# Mutating a nanobody against a bacterial toxin

The target is a bacterial toxin, possibly a single domain of it: MRYQVSVQFEFDPGKSDSNKTKHGINFVEAQALWKSKHVLLGAKGALEKRYLIIGRIGGEYWSAIITYRGAAIRIISVRKSTAIEIEAYAKIAG

The starting nanobody, numbered sequentially along its chain, is: QVQLQESGGGLVQAGGSLRLSCAVSGSFDSIILMGWYRQAPGKQREFVASITSDGGTDYRDSVKGRFTISRDNAKNTVYLQMNSLKPEDTAVYYCNADVLYRGRGGGIDEYWGQGTQVTVSS

Nothing here was measured: all structures and effects on binding are computed predictions.

## 1. p.Thr57Arg

The mutation p.Thr57Arg, in CDR2, makes the modelled interaction much weaker. In the starting design, the backbone of Thr57 hydrogen-bonds to target Lys15, whereas the candidate has no reliable binding position. Placing a long, positive side chain near a lysine may cause repulsion. The starting design remains the current lead.

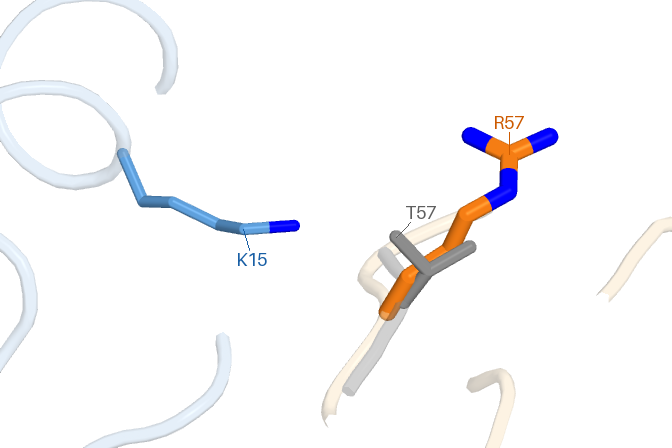
The p.Thr57Arg site beside target Lys15, with the old side chain in gray, the new one in orange and the target in blue. These views use one predicted model apiece and draw its polar contacts as dashes; a bond that most other predictions lack is treated as absent in the text.

## 2. p.Arg102Ala

In CDR3, p.Arg102Ala leaves predicted binding essentially unchanged. Arg102 lies against Ile84 and Glu87 of a target helix, forming a salt bridge with the glutamate. Alanine loses the bridge but still touches both residues, adds Ala88 and makes a backbone hydrogen bond to target Lys91. The bridge appears replaceable, but with no gain the lead keeps arginine.

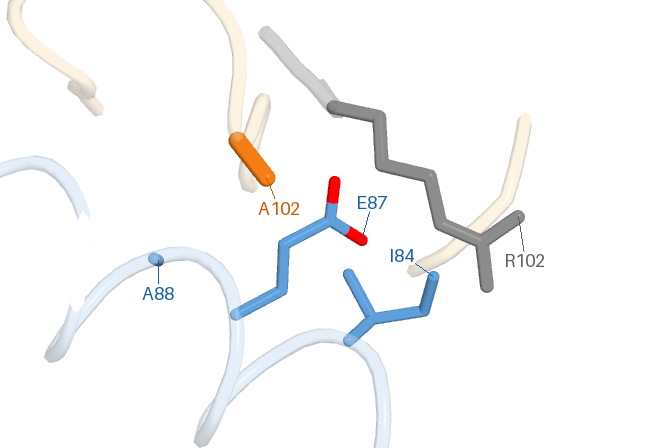
The p.Arg102Ala site with target Ile84, Glu87 and Ala88.

## 3. p.Ser53Asp and p.Asp54His

Together, the CDR2 mutations p.Ser53Asp and p.Asp54His are computed to be unfavorable. In the lead, Ser53 hydrogen-bonds to target Arg79, while Asp54 rests against target His23 and Arg79 and hydrogen-bonds to His23 and, through backbone, Lys22. The candidate cannot be placed with certainty and is dropped. This pair alone cannot show which mutation is responsible.

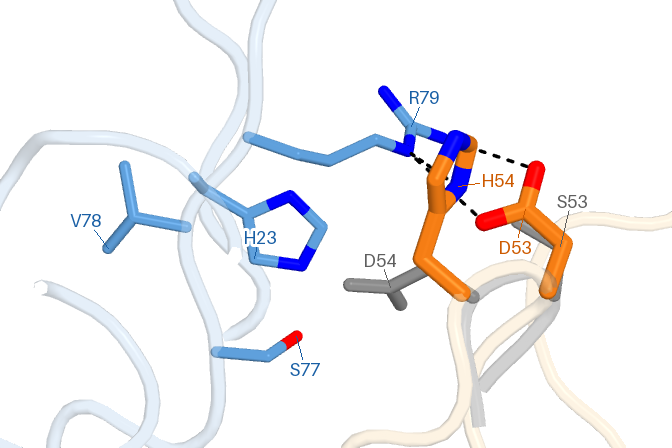
The p.Ser53Asp and p.Asp54His sites with target His23, Ser77, Val78 and Arg79.

## 4. p.Ser53Asp

With p.Ser53Asp alone, the modelled interaction gets stronger. The hydrogen bond to target Arg79 becomes a salt bridge, which apparently outweighs the like charge of nearby target Glu85. Binder Asp54 also gains a hydrogen bond to target Ser77. This candidate becomes the current lead, and the comparison points to His54 as the burden in candidate 3.

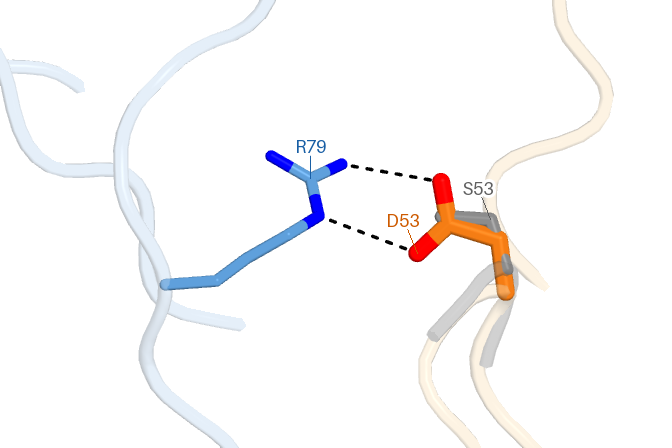
The p.Ser53Asp site with target Arg79.

## 5. p.Gly107Val

The CDR3 mutation p.Gly107Val is expected to help binding. Neither glycine nor valine holds a steady contact with the target. Elsewhere, target Arg50 changes partners, losing binder Tyr37, Asn96 and Asp98 while gaining contact with Phe47 and a salt bridge to Asp58. These shifts offer no clear explanation, although replacing a flexible glycine may restrain the loop. Val107 joins Asp53 in the lead.

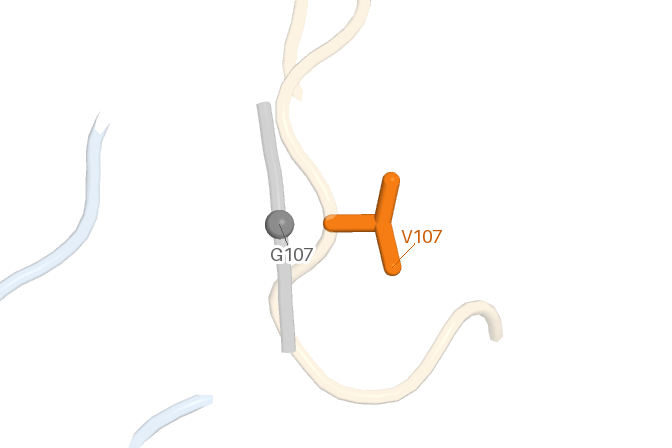
The p.Gly107Val site, with no target residue close enough to be drawn.

## 6. p.Asp58Tyr

Introducing p.Asp58Tyr into CDR2 is computed to be strongly unfavorable. Asp58 forms salt bridges with target Arg50 and Arg74 and sits against Ile76. With tyrosine, the model finds no dependable arrangement of the complex. A bulky, neutral ring is probably a poor substitute for a carboxylate among these arginines, and the lead retains Asp58.

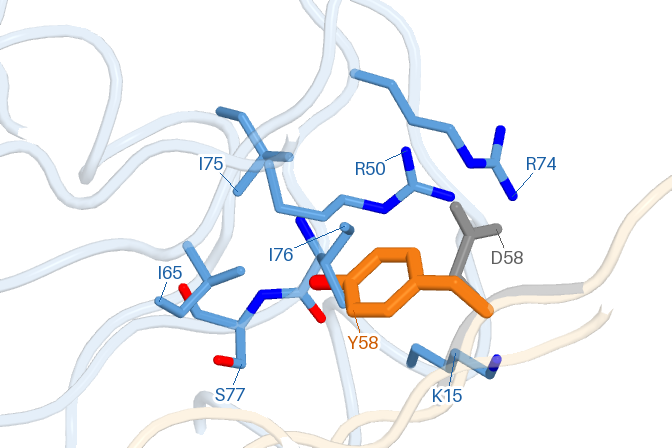
The p.Asp58Tyr variant laid onto the earlier design's pose, with target residues including Arg50, Arg74 and Ile76.

## 7. p.Thr52Ile and p.Asp54Tyr

The modelled interaction gets far weaker when p.Thr52Ile and p.Asp54Tyr are combined. In the lead, Thr52 touches target Ile65, and both it and Asp54 hydrogen-bond to target Ser77. Isoleucine has no hydroxyl, and tyrosine may be too large for the space by target His23 and Arg79. Either could explain why the candidate lacks a well-defined position. Neither is kept.

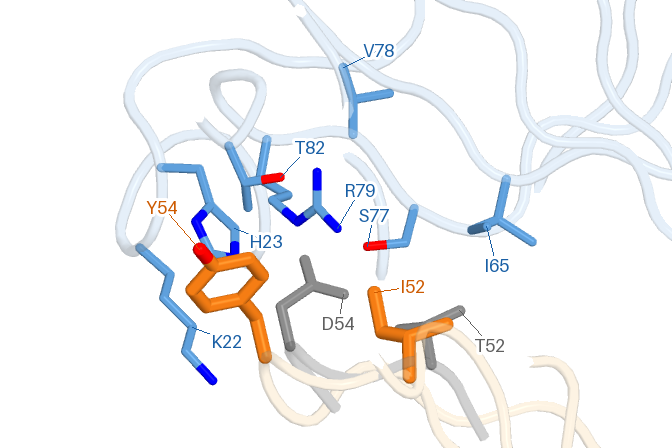
The p.Thr52Ile and p.Asp54Tyr sites with target residues including His23, Ile65, Ser77 and Arg79.

## 8. p.Asp53Trp

The mutation p.Asp53Trp is expected to hurt binding. Tryptophan spreads across target Leu52, Ile65 and Arg79, but gives up the salt bridge to Arg79. Binder Asp54 also loses its packing against that arginine. Charge pairing seems to be worth more here than added nonpolar surface, so Asp53 stays.

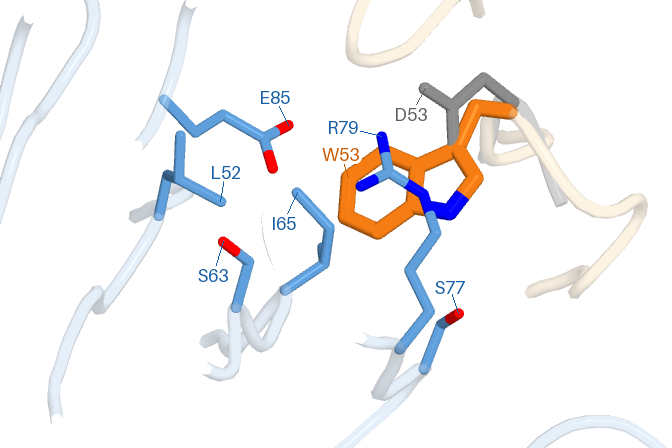
The p.Asp53Trp site with target residues including Leu52, Ile65, Arg79 and Glu85.

## 9. p.Leu33Glu and p.Gly106Met

Pairing p.Leu33Glu in CDR1 with p.Gly106Met in CDR3 makes the modelled interaction much weaker. In the lead, Leu33 leans on target Arg50, and Gly106 only grazes target Leu41, Ala88 and Ile92. The candidate has no trustworthy placement and is discarded. Glutamate may be costly to bury even near an arginine, or methionine may crowd the loop; the effects cannot be separated.

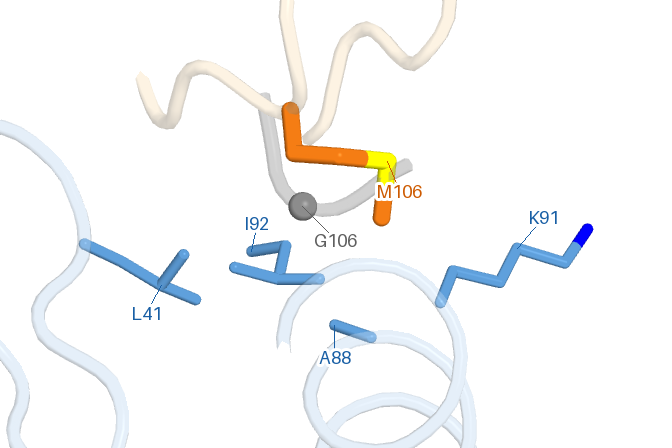
The p.Gly106Met site with target Leu41, Ala88, Lys91 and Ile92.

## 10. p.Arg102Ile

For p.Arg102Ile, the computed effect is strongly unfavorable. Isoleucine contacts target Ile84, Glu87, Ala88 and Lys91, but the salt bridge to Glu87 disappears, as does that between binder Asp58 and target Arg50. Alanine also gave up the Glu87 bridge, without penalty in the starting design, so the contacts do not readily explain the drop. Perhaps a β-branched side chain strains this loop. Arg102 is retained.

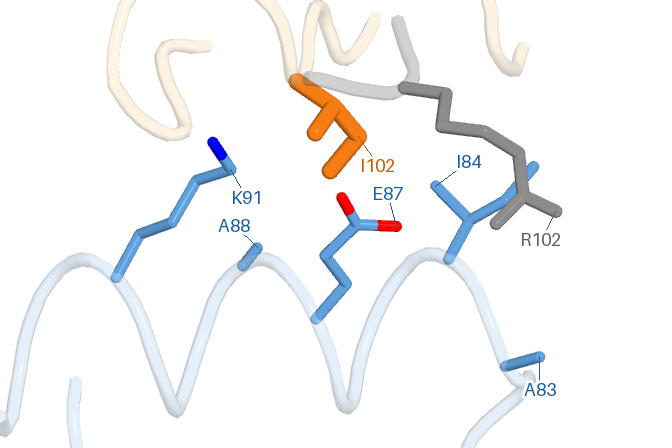
The p.Arg102Ile site with target Ala83, Ile84, Glu87, Ala88 and Lys91.

## 11. p.Gly105Leu and p.Ile108Leu

With p.Gly105Leu and p.Ile108Leu in CDR3, the modelled interaction gets stronger. Gly105 merely brushes target Lys91 and Ile92, whereas leucine settles along the helix against Ile84, Glu87, Ala88 and Lys91. Leu108 preserves isoleucine's contacts with the target strand at Leu41, Gly42 and Ala43, and adds a hydrogen bond between its backbone and that of Gly42. Binder Ile32 and Leu33 now also reach target Ile65.

Better coverage of the helix and closer pairing with the strand are both plausible causes, so neither mutation can take sole credit. Both enter the current lead.

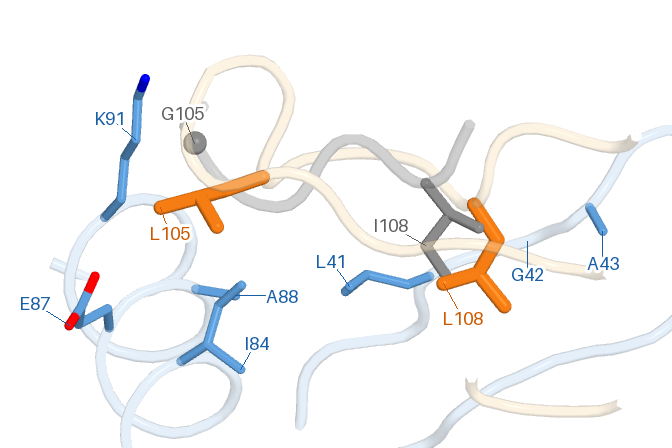
The p.Gly105Leu and p.Ile108Leu sites with target Leu41, Gly42, Ala43, Ile84, Glu87, Ala88 and Lys91.

## 12. p.Gly56Thr

In CDR2, p.Gly56Thr is computed to be unfavorable. Gly56 makes only glancing contact with target Ile76 and Ser77. Threonine presses against Ser77, while binder Thr52 loses both its packing and its hydrogen bond there. The new side chain seems to displace a better partner, and the lead keeps glycine.

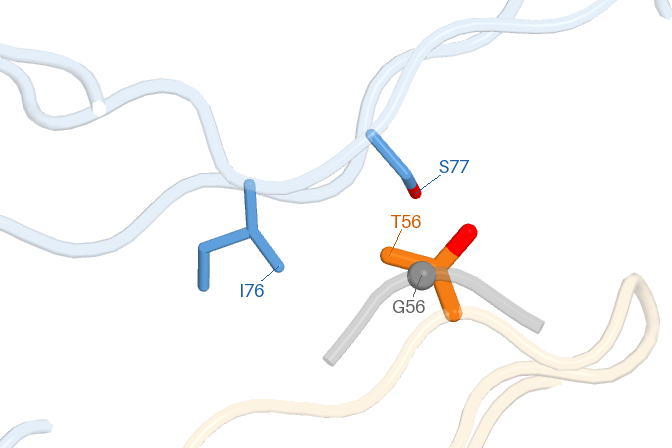
The p.Gly56Thr site with target Ile76 and Ser77.

## 13. p.Thr57Asp and p.Asp58Tyr

The combination of p.Thr57Asp and p.Asp58Tyr is expected to hurt binding badly. Asp57 turns a hydrogen bond with target Lys15 into a salt bridge. Tyr58 still lies against target Arg74 and Ile76, but trades the lead's salt bridges with Arg69 and Arg74 for a hydrogen bond to Arg69. Candidate 6 makes tyrosine the likelier cause, leaving the value of Asp57 unknown. Both are set aside.

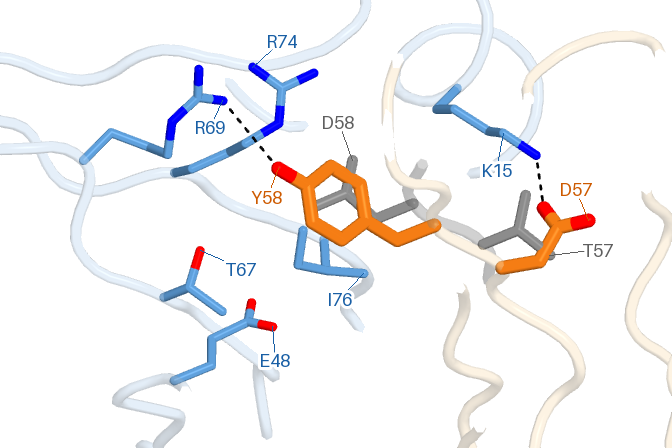
The p.Thr57Asp and p.Asp58Tyr sites with target residues including Lys15, Arg69, Arg74 and Ile76.

## 14. p.Asp53Leu

Under p.Asp53Leu, the modelled interaction gets weaker. Leucine touches target Arg79 but cannot pair with its charge. Binder Asp54 takes over the salt bridge, evidently without full compensation, and binder Ile32 and Leu33 lose contact with target Ile65. As with tryptophan, the result suggests that position 53 suits an acid, and the lead is unchanged.

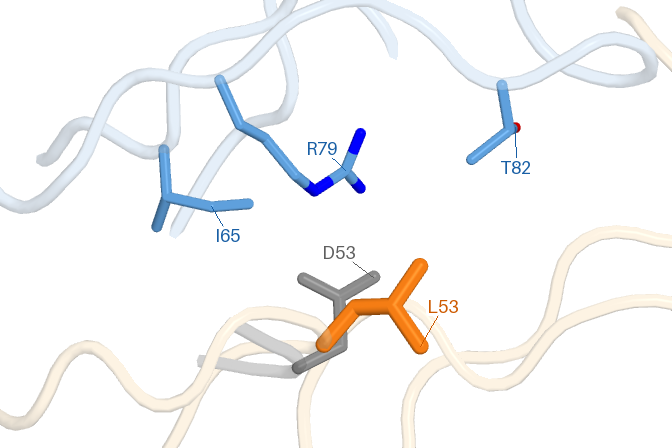
The p.Asp53Leu site with target Ile65, Arg79 and Thr82.

## 15. p.Asp54Gln and p.Asp58Gln

Making p.Asp54Gln and p.Asp58Gln together is computed to be highly unfavorable. In the lead, Asp54 hydrogen-bonds to target Lys22, His23 and Ser77, while Asp58 pairs with target Arg69 and Arg74. The candidate's position on the target becomes uncertain. Glutamine is polar but longer and uncharged, so lost charge or altered geometry at either site could be responsible. Both aspartates stay.

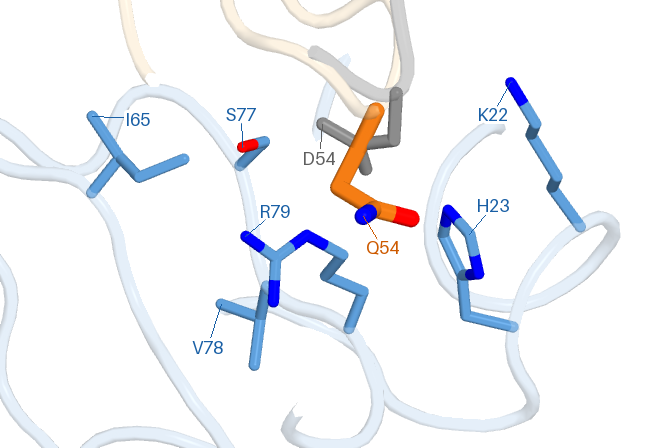
The p.Asp54Gln site, with the variant laid onto the earlier design's pose, near target residues including Lys22, His23, Ser77 and Arg79.

## 16. p.Leu33Ala and p.Leu108Ala

The mutations p.Leu33Ala and p.Leu108Ala jointly make the modelled interaction weaker. Ala33 still meets target Arg50 but no longer reaches Ile65. Ala108 only skims target Gly42 and Ala43, losing the Leu41 contact and the backbone hydrogen bond. Reduced nonpolar packing is a likely cause, though each site's share is unknown. The lead keeps both leucines.

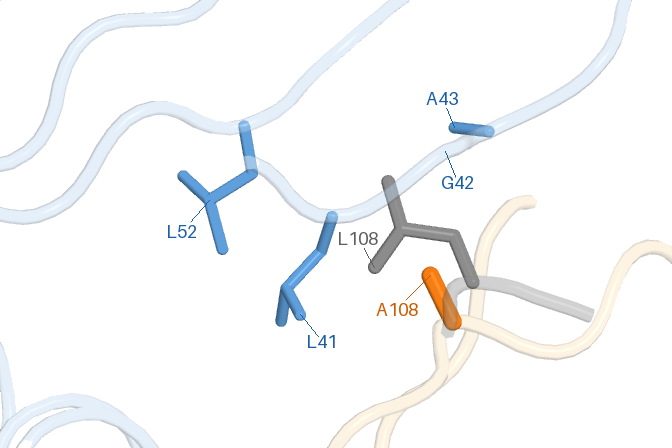
The p.Leu108Ala site with target Leu41, Gly42, Ala43 and Leu52.

## 17. p.Val107Ser

With p.Val107Ser, predicted binding is about the same. Serine, like valine in the current lead, makes only marginal contact with target Leu41 and Gly42. The gain in candidate 5 may therefore owe more to replacing glycine than to valine's hydrophobicity. Val107 is left in place.

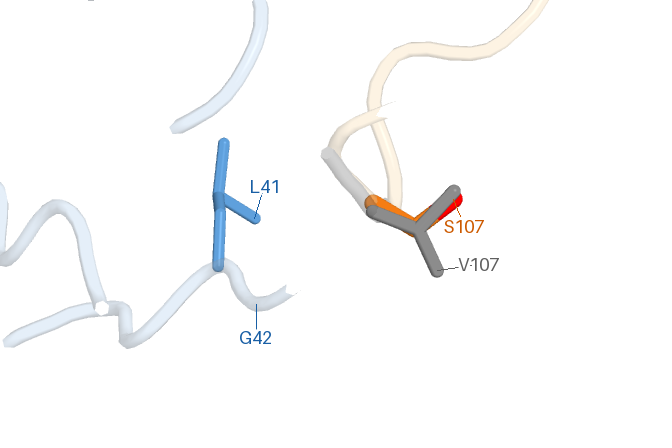
The p.Val107Ser site with target Leu41 and Gly42.

## 18. p.Asp53Ser and p.Asp54Ser

Combining p.Asp53Ser with p.Asp54Ser is expected to hurt binding severely. Ser53 reverts from a salt bridge to a hydrogen bond with target Arg79. Ser54 still touches that arginine but loses the hydrogen bonds to target Lys22, His23 and Ser77. Candidate 4 suggests that position 53 explains part of the decline, and the lost polar network probably adds to it. Neither mutation is adopted.

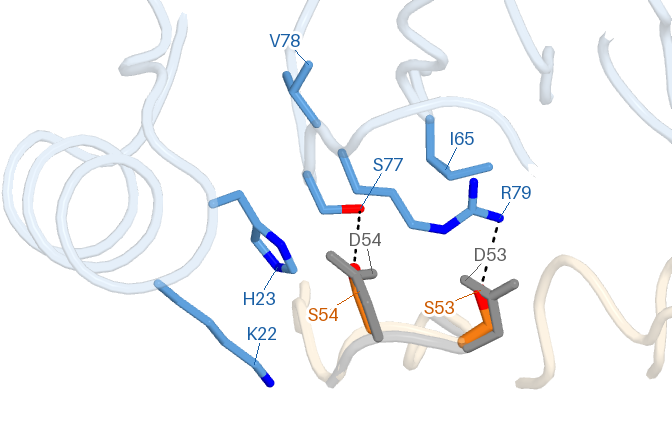
The p.Asp53Ser and p.Asp54Ser sites with target residues including Lys22, His23, Ser77 and Arg79.

## The final design

Candidate 11 is the best design overall, carrying p.Ser53Asp, p.Gly105Leu, p.Gly107Val and p.Ile108Leu. Its modelled interaction is much stronger than that of the starting nanobody, and its interface is predicted with confidence.

Its sequence is: QVQLQESGGGLVQAGGSLRLSCAVSGSFDSIILMGWYRQAPGKQREFVASITDDGGTDYRDSVKGRFTISRDNAKNTVYLQMNSLKPEDTAVYYCNADVLYRGRLGVLDEYWGQGTQVTVSS

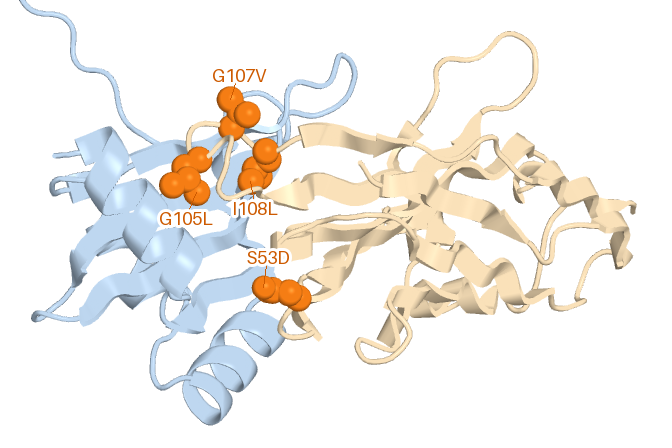
The whole final complex, with the target in pale blue, the binder in pale orange and side chains that differ from the start as orange spheres.

## What the target wants from a binder

The predictions favor a compact, acidic CDR2 facing the target's basic residues. Binder Asp53 pairs with target Arg79, and Asp58 with Arg69 and Arg74. Binder Thr52 and Asp54 supply hydrogen bonds around target Ser77 and His23. Every candidate that replaces Asp54 fares worse in the model, although each carries another mutation too.

Elsewhere, they favor medium-sized nonpolar side chains: binder Leu105 on the target helix from Ile84 to Lys91, Leu108 along the strand from Leu41 to Ala43, and Leu33 against Arg50 and Ile65. The evidence for these comes from paired mutations. Binder position 107 accepts valine or serine, and position 102 tolerates alanine in the starting design.

The predictions argue against nonpolar residues at binder position 53, threonine at 56, arginine at 57, tyrosine at 58 and isoleucine at 102. On this target, extra contact is not expected to pay when it costs a well-placed charge pair in CDR2 or displaces a neighbor's hydrogen bond.